Interviewer: The starting design is a 65-residue minibinder against the addiction module toxin RelE, from the Bacteroidota/Chlorobiota group.

The target sequence is: MKFSLIKIEQFSGERSTFYTIQLEDGVVLFDEFLEENSKIYEKELKNITQRIRSMANQTGAQEHFFRQKEGKPGDGVCALYDQPKSKLRLYCIRYGNAIVILGGGGRKTTRTLQEDPKLDKENKLMRELSQKITVRVKAGEIDFSVDELEFIGNLEFYD

The starting binder is: HEELDELPTLMIDYQVAVLTVIEQIPDEDDGEKKARLRRRVDEILEQMAAARARDAEVRAELARQ

The predicted pose of the binder on its target:
């Protein structure tokens, strides 16, 4: 799988840095999520955006702002949401409290993730991307800056 | 192709812009301000879709070479 990590400078700050992913076909993962959800979930996206700015500039990307997935041992994939009962899920990958990678997601229409084919697919994609990034980090091919706020190294991934 | 190098940045700028406008939409009833900001959201979403469509056109053209 070929993809790139791209820094979102305007959402990044002194406490956390935000990235997104461009796939080989040119898709930037956050685009589809915004197109599908900005009208229907306006209030939720307002709250999520305020949360992103707070994490970037004030709090860091603390674990309690994210919902952890149930199931097999974690691979760093979690979901950002505005409140516990919200139906909107934005999948993310966290590295400590300093780095968040924003992916896709959508509206959860079922009681479990596995019963929602779209969200299940989005989640599996993020888990695959997380694994590929983590392999490079553990191998020392990608490192963290001294303040842990940025990735250092080659952010273009090849099969 | 230089356009393909610039399109991810442009698409990210639109993502930030749409969310920045959404943040400004008031929670309370202010119909004219709310309506104006919602039209701005729609405009930005159209610009995002156009950028994505242009990216797809450029990639299709390169694949034919």
């Amino acid at each position: 799988m070929k993809f790139s990590l791209i820094k979102i400078e305007q959402f990044s700050g002194e406490r956390s840095t935000f990235y997104t992913i461009q796939l080989e076909d040119g898709v930037v993962l956050f685009d589809e999520f915004l197109e599908e959800n900005s009208k229907i979930y306006e209030k939720e996206l307002k709250n999520i955006t305020q949360r992103i700015r707070s994490m970037a500039n004030q709090t860091g990307a603390q674990e309690h702002f994210f919902r952890q997935k149930e199931g097999k041992p974690g691979d760093g994939v979690c979901a950002l949401y505005d409140q516990p009962k919200s139906k909107l899920r934005l999948y993310c990958i966290r590295y400590g409290n300093a780095i968040v990678i924003l992916g896709g997601g959508g509206r959860k229409t079922t009681r479990t993730l596995q019963e929602d084919p779209k969200l299940d697919k989005e989640n599996k994609l993020m888990r695959e991307l997380s694994q590929k990034i983590t392999v490079r980090v553990k191998a020392g091919e990608i490192d963290f800056s001294v303040d842990e706020l940025e990735f250092i190294g080659n952010l273009e991934f090849y099969d | 192709h230089e356009e393909l190098d610039e399109l991810p940045t442009l698409m990210i700028d639109y993502q930030v812009a749409v969310l920045t406008v959404i943040e400004q939409i008031p929670d309370e009833d202010d119909g004219e301000k709310k309506a104006r900001l919602r039209r701005r959201v729609d405009e930005i979403l159209e610009q995002m879709a156009a950028a994505r469509a242009r990216d797809a056109e450029v990639r299709a053209e390169l694949a034919r070479q």

How does it sit?

Designer: Its first helix lays Ile12, Gln15, Val16, Leu19 and Ile22 along a largely hydrophobic surface that includes target Ile6, Phe11, Phe30 and Leu34. Binder Glu23 pairs with target Arg53, and the second helix adds salt bridges to target Glu35, Lys39 and Glu42. All structures and binding outcomes here are computed estimates, not measurements.

Interviewer: Would changing binder Met11 to Leu tighten or loosen the grip?

Designer: Loosen it, the prediction says. Both side chains rest against target Val28 from the first helix, so that contact explains little. Branched leucine may fit less easily than a long, flexible chain.

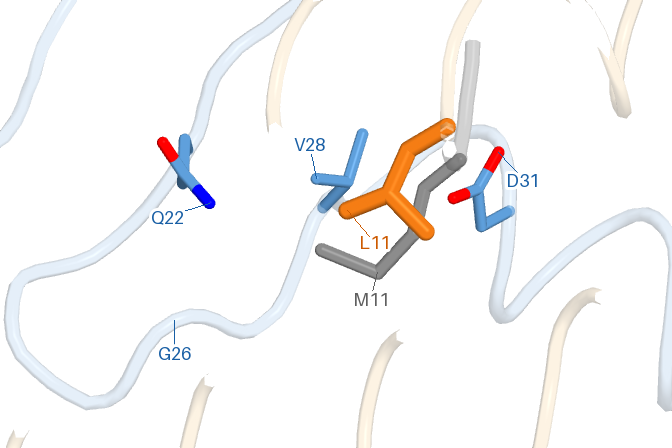
Met11 to Leu beside target Gln22, Gly26, Val28 and Asp31, with the old side chain gray, the new orange and target residues blue. In every panel, a dashed line is a polar contact in that particular model; the description keeps to bonds found in a majority of the models.

Interviewer: With Asp13 to Leu and Glu23 to Lys, would the binder lose grip?

Designer: Yes, its predicted grip loosens greatly, and no reliable pose emerges. In the baseline, these first-helix residues hydrogen-bond to target Gln10 and pair with target Arg53, respectively. Lysine could repel that arginine, but the two effects cannot be separated.

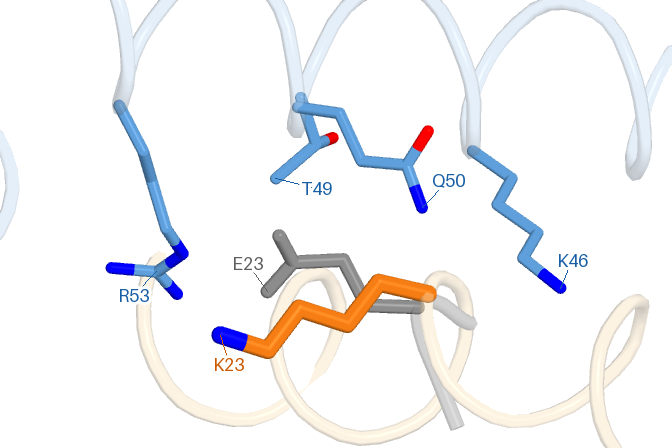
Glu23 to Lys, overlaid on the baseline pose near target Lys46, Thr49, Gln50 and Arg53.

Interviewer: Could Leu19 to Lys with Glu23 to Asp weaken the interaction?

Designer: Yes, it is expected to weaken severely, with no dependable placement. Binder Leu19 normally nestles among target Phe11, Phe30, Leu34 and Thr49, where burying a charge would probably be costly. Shorter aspartate may also struggle to reach target Arg53.

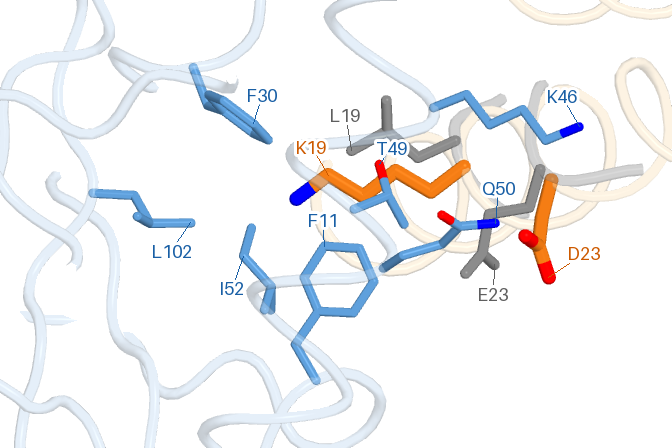
Leu19 to Lys and Glu23 to Asp, overlaid on the baseline pose near target Phe11, Phe30, Lys46 and Thr49.

Interviewer: Should I prioritize Arg38 to Tyr when choosing binders to make?

Designer: No, predicted binding falls. This second-helix position trades its salt bridge with target Glu42 for a hydrogen bond and packing, while binder Leu19, Ile22 and Glu23 each lose a contact. Although other contacts form, the rigid ring may unsettle the first helix.

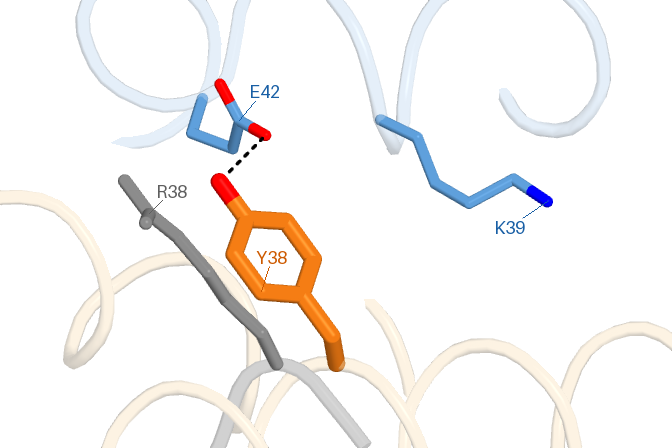
Arg38 to Tyr beside target Lys39 and Glu42.

Interviewer: Would Leu19 to Ile with Leu45 to Thr bind any differently from the baseline?

Designer: Yes, far more weakly in the model, which cannot place it confidently. Binder Leu19 sits against the target's phenylalanines, and binder Leu45, on the second helix, against target Ser38. Both replacements branch near the backbone, which could disturb packing, and either might be responsible.

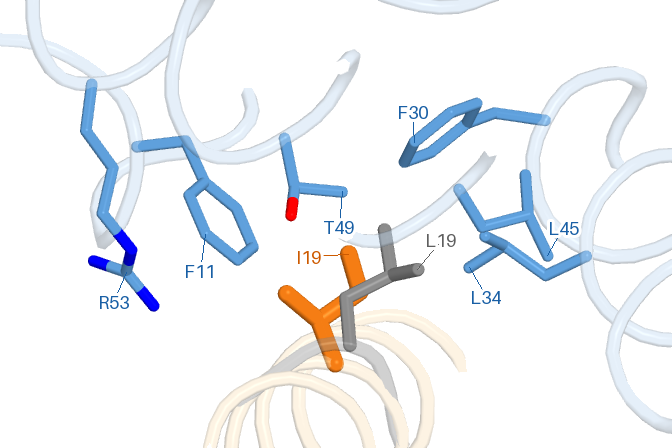
Leu19 to Ile among target Phe11, Phe30, Leu34 and Thr49.

Interviewer: Would His1 to Asn with Gln15 to Ile tighten or loosen the grip?

Designer: Tighten it, by prediction, and this design becomes the baseline. Binder Ile15 gives up glutamine's hydrogen bond to target Asp31 but still lies against target Phe30, Asp31 and Leu34. That mostly greasy patch plausibly prefers a nonpolar partner. Binder position 1 has no steady contact either way, though its contribution cannot be excluded.

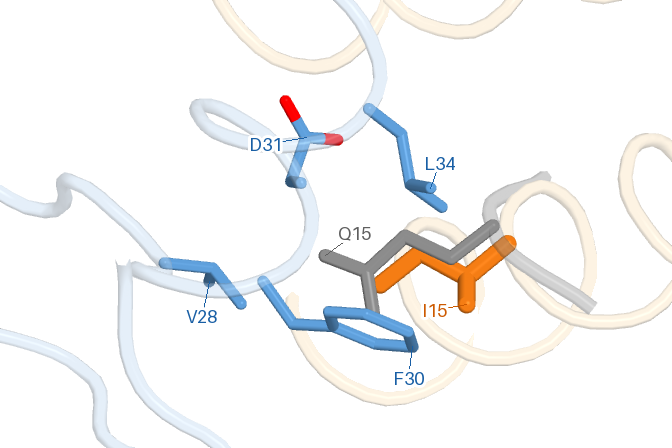
Gln15 to Ile beside target Val28, Phe30, Asp31 and Leu34.

Interviewer: If the Asp42 to Ser design were made, would it lose grip?

Designer: Yes, the computed grip loosens sharply. Short, neutral serine cannot replace the second helix's salt bridge to target Lys39, and binder Leu45 also loses touch with target Ser38 and Lys39. The charge pair may hold this stretch down.

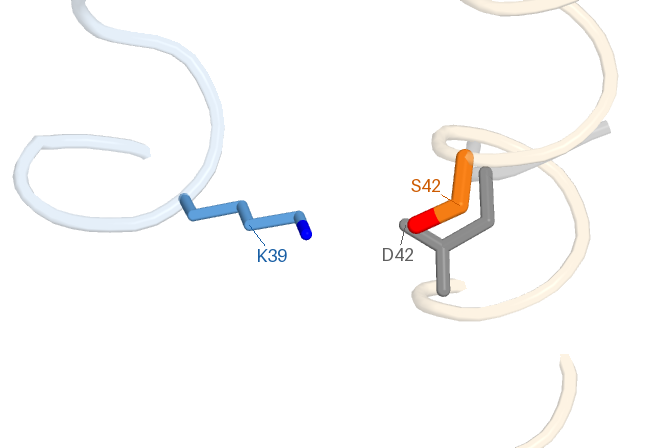
Asp42 to Ser beside target Lys39.

Interviewer: Could Lys33 to Glu weaken the interaction?

Designer: Yes, a large weakening is predicted, with no trustworthy pose. This second-helix lysine has no steady target contact, so contacts do not explain the result. Reversing its charge might destabilize the already acidic binder.

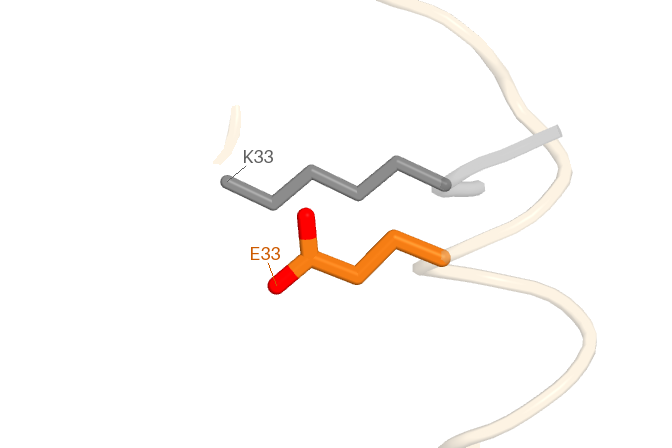
Lys33 to Glu, overlaid on the baseline pose, with no target residue close enough to draw.

Interviewer: Does Met11 to Arg deserve priority?

Designer: Yes, predicted binding rises, and it joins the baseline. Arginine keeps the contact with target Val28, adding a salt bridge to target Asp31 and a hydrogen bond to the backbone of target Gly26. Its charged tip apparently uses partners that methionine and leucine cannot.

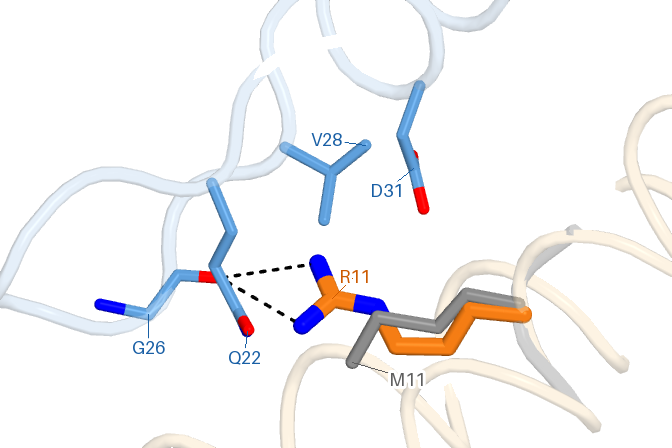
Met11 to Arg beside target Gln22, Gly26, Val28 and Asp31.

Interviewer: Would Pro8 to Leu leave binding any different?

Designer: Yes, stronger in the model, so it is carried forward. Early in the first helix, the baseline's proline only grazes target Ile6 and Gln22, whereas leucine settles against both. Filling that space seems to outweigh binder Arg11 losing contact with target Val28.

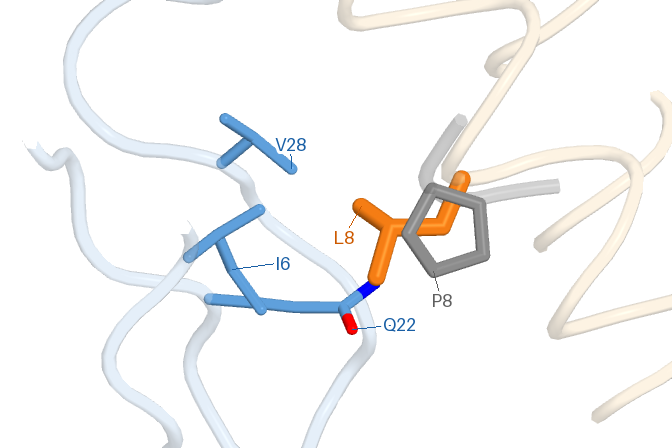
Pro8 to Leu beside target Ile6, Gln22 and Val28.

Interviewer: Would Asp27 to Val with Arg38 to Met tighten or loosen the grip?

Designer: Neither, by prediction, so the baseline stays. The binder's loop loses its salt bridge to target Lys46, and Met38 lies against target Lys39 and Glu42 without arginine's charge pairing. Binder Lys34 now pairs with target Glu42, perhaps compensating.

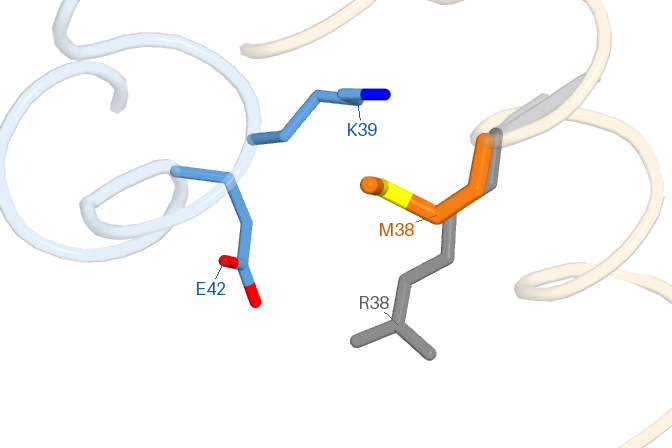
Arg38 to Met beside target Lys39 and Glu42.

Interviewer: Would a design with Met48 to Phe lose grip?

Designer: Yes, its modelled grip is far looser. This second-helix side chain shifts from target Leu34 to Asp31, while binder Ile15, Arg38 and Leu45 each lose a packing contact. The stiff ring probably fits poorly where methionine can bend.

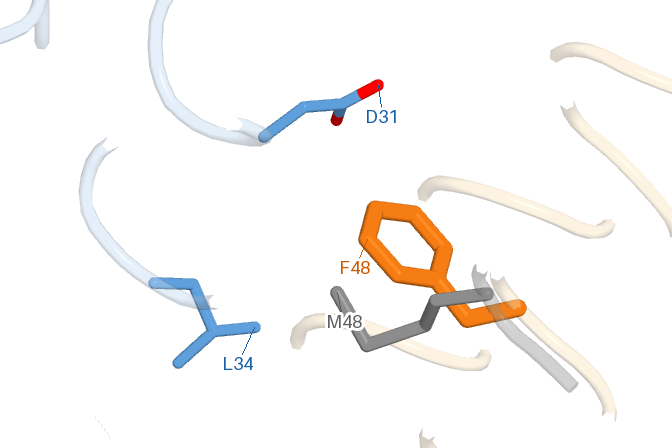
Met48 to Phe beside target Asp31 and Leu34.

Interviewer: Could binder Leu45 to Val weaken the interaction?

Designer: Yes, it is expected to. Leucine reaches target Ser38 and Lys39, whereas valine touches target Glu35 instead. Shorter reach and a lower preference for helices may both matter, as they might for the earlier threonine.

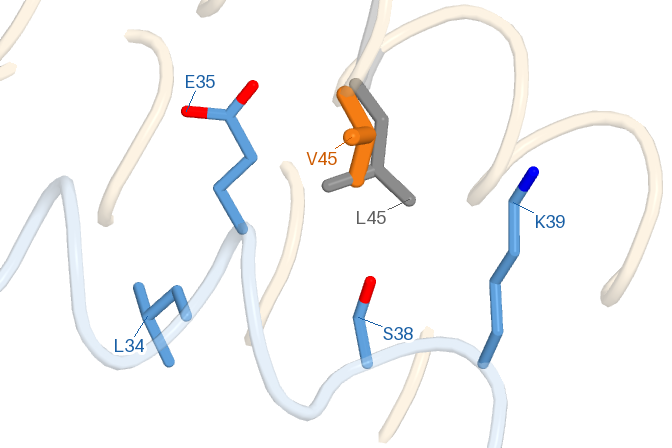
Binder Leu45 to Val beside target Leu34, Glu35, Ser38 and Lys39.

Interviewer: Should I prioritize Ile15 to Met?

Designer: There is no particular reason to; predicted binding is about the same, so isoleucine stays. Methionine keeps the contacts with target Phe30, Asp31 and Leu34 and adds target Val28. The patch seems to accept either hydrophobic shape.

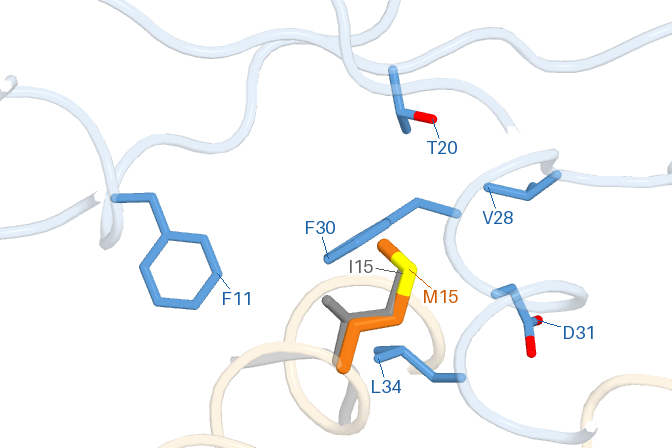
Ile15 to Met beside target Val28, Phe30, Asp31 and Leu34.

Interviewer: Would Glu23 to Val with Ile25 to Leu bind any differently?

Designer: Yes, much more weakly by prediction, with its placement uncertain. Valine cannot pair with target Arg53. In the binder's loop, Ile25 leans on target Glu42 and hydrogen-bonds through its backbone to target Lys46, an arrangement leucine might disturb. Either substitution could account for the drop.

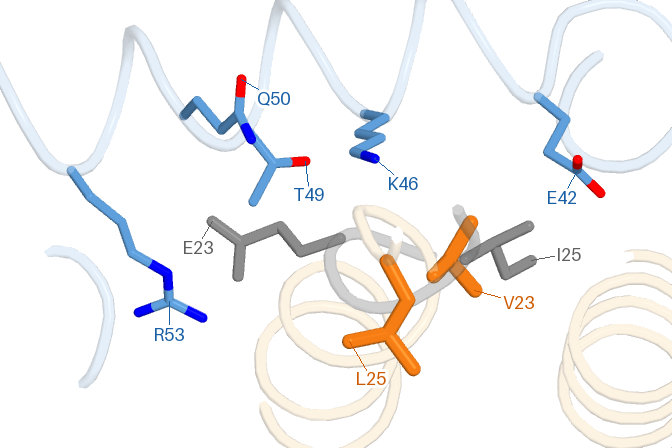
Glu23 to Val and Ile25 to Leu, overlaid on the baseline pose near target Glu42, Lys46, Thr49 and Arg53.

Interviewer: Would Asp42 to Glu tighten or loosen the grip?

Designer: Likely neither, the model suggests, so aspartate stays. Glutamate preserves the salt bridge to target Lys39 and adds some packing against it. Together with the serine result, this implies that charge matters more than length here.

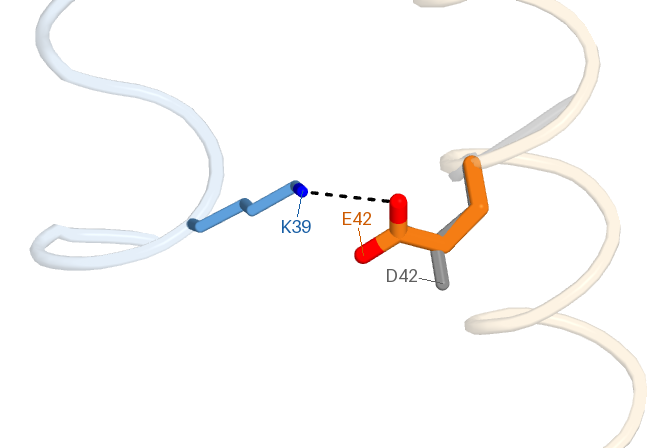
Asp42 to Glu beside target Lys39.

Interviewer: Which design comes out best overall?

Designer: The one carrying His1 to Asn, Pro8 to Leu, Met11 to Arg and Gln15 to Ile. It has a confidently modelled interface and is predicted to bind far better than the start.

Its sequence is: NEELDELLTLRIDYIVAVLTVIEQIPDEDDGEKKARLRRRVDEILEQMAAARARDAEVRAELARQ

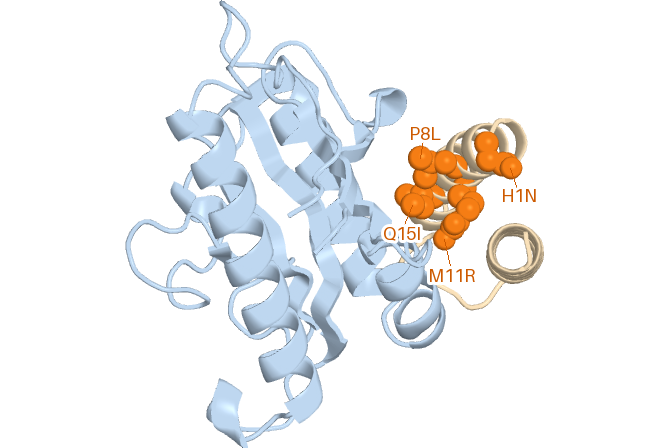
The final complex, with the target pale blue, the binder pale orange and side chains that differ from the start as orange spheres.

Interviewer: So what does this target want from a binder?

Designer: The predictions favor a hydrophobic face on the binder's first helix: Leu8 and Ile12 against target Ile6, isoleucine or methionine at 15 against target Phe30 and Leu34, and Leu19 against target Phe11 and Phe30. Around it they favor complementary charges, with Arg11 for target Asp31, Glu23 for target Arg53, and either acidic residue at 42 for target Lys39. On the second helix, they prefer the reach of Leu45 and the flexibility of Met48.

They disfavor leucine at binder position 11, glutamate at 33, tyrosine at 38, serine at 42, valine at 45 and phenylalanine at 48. Binder Leu19 and Glu23 look best left alone, since every design altering them is predicted to fare far worse, although neither is changed in isolation.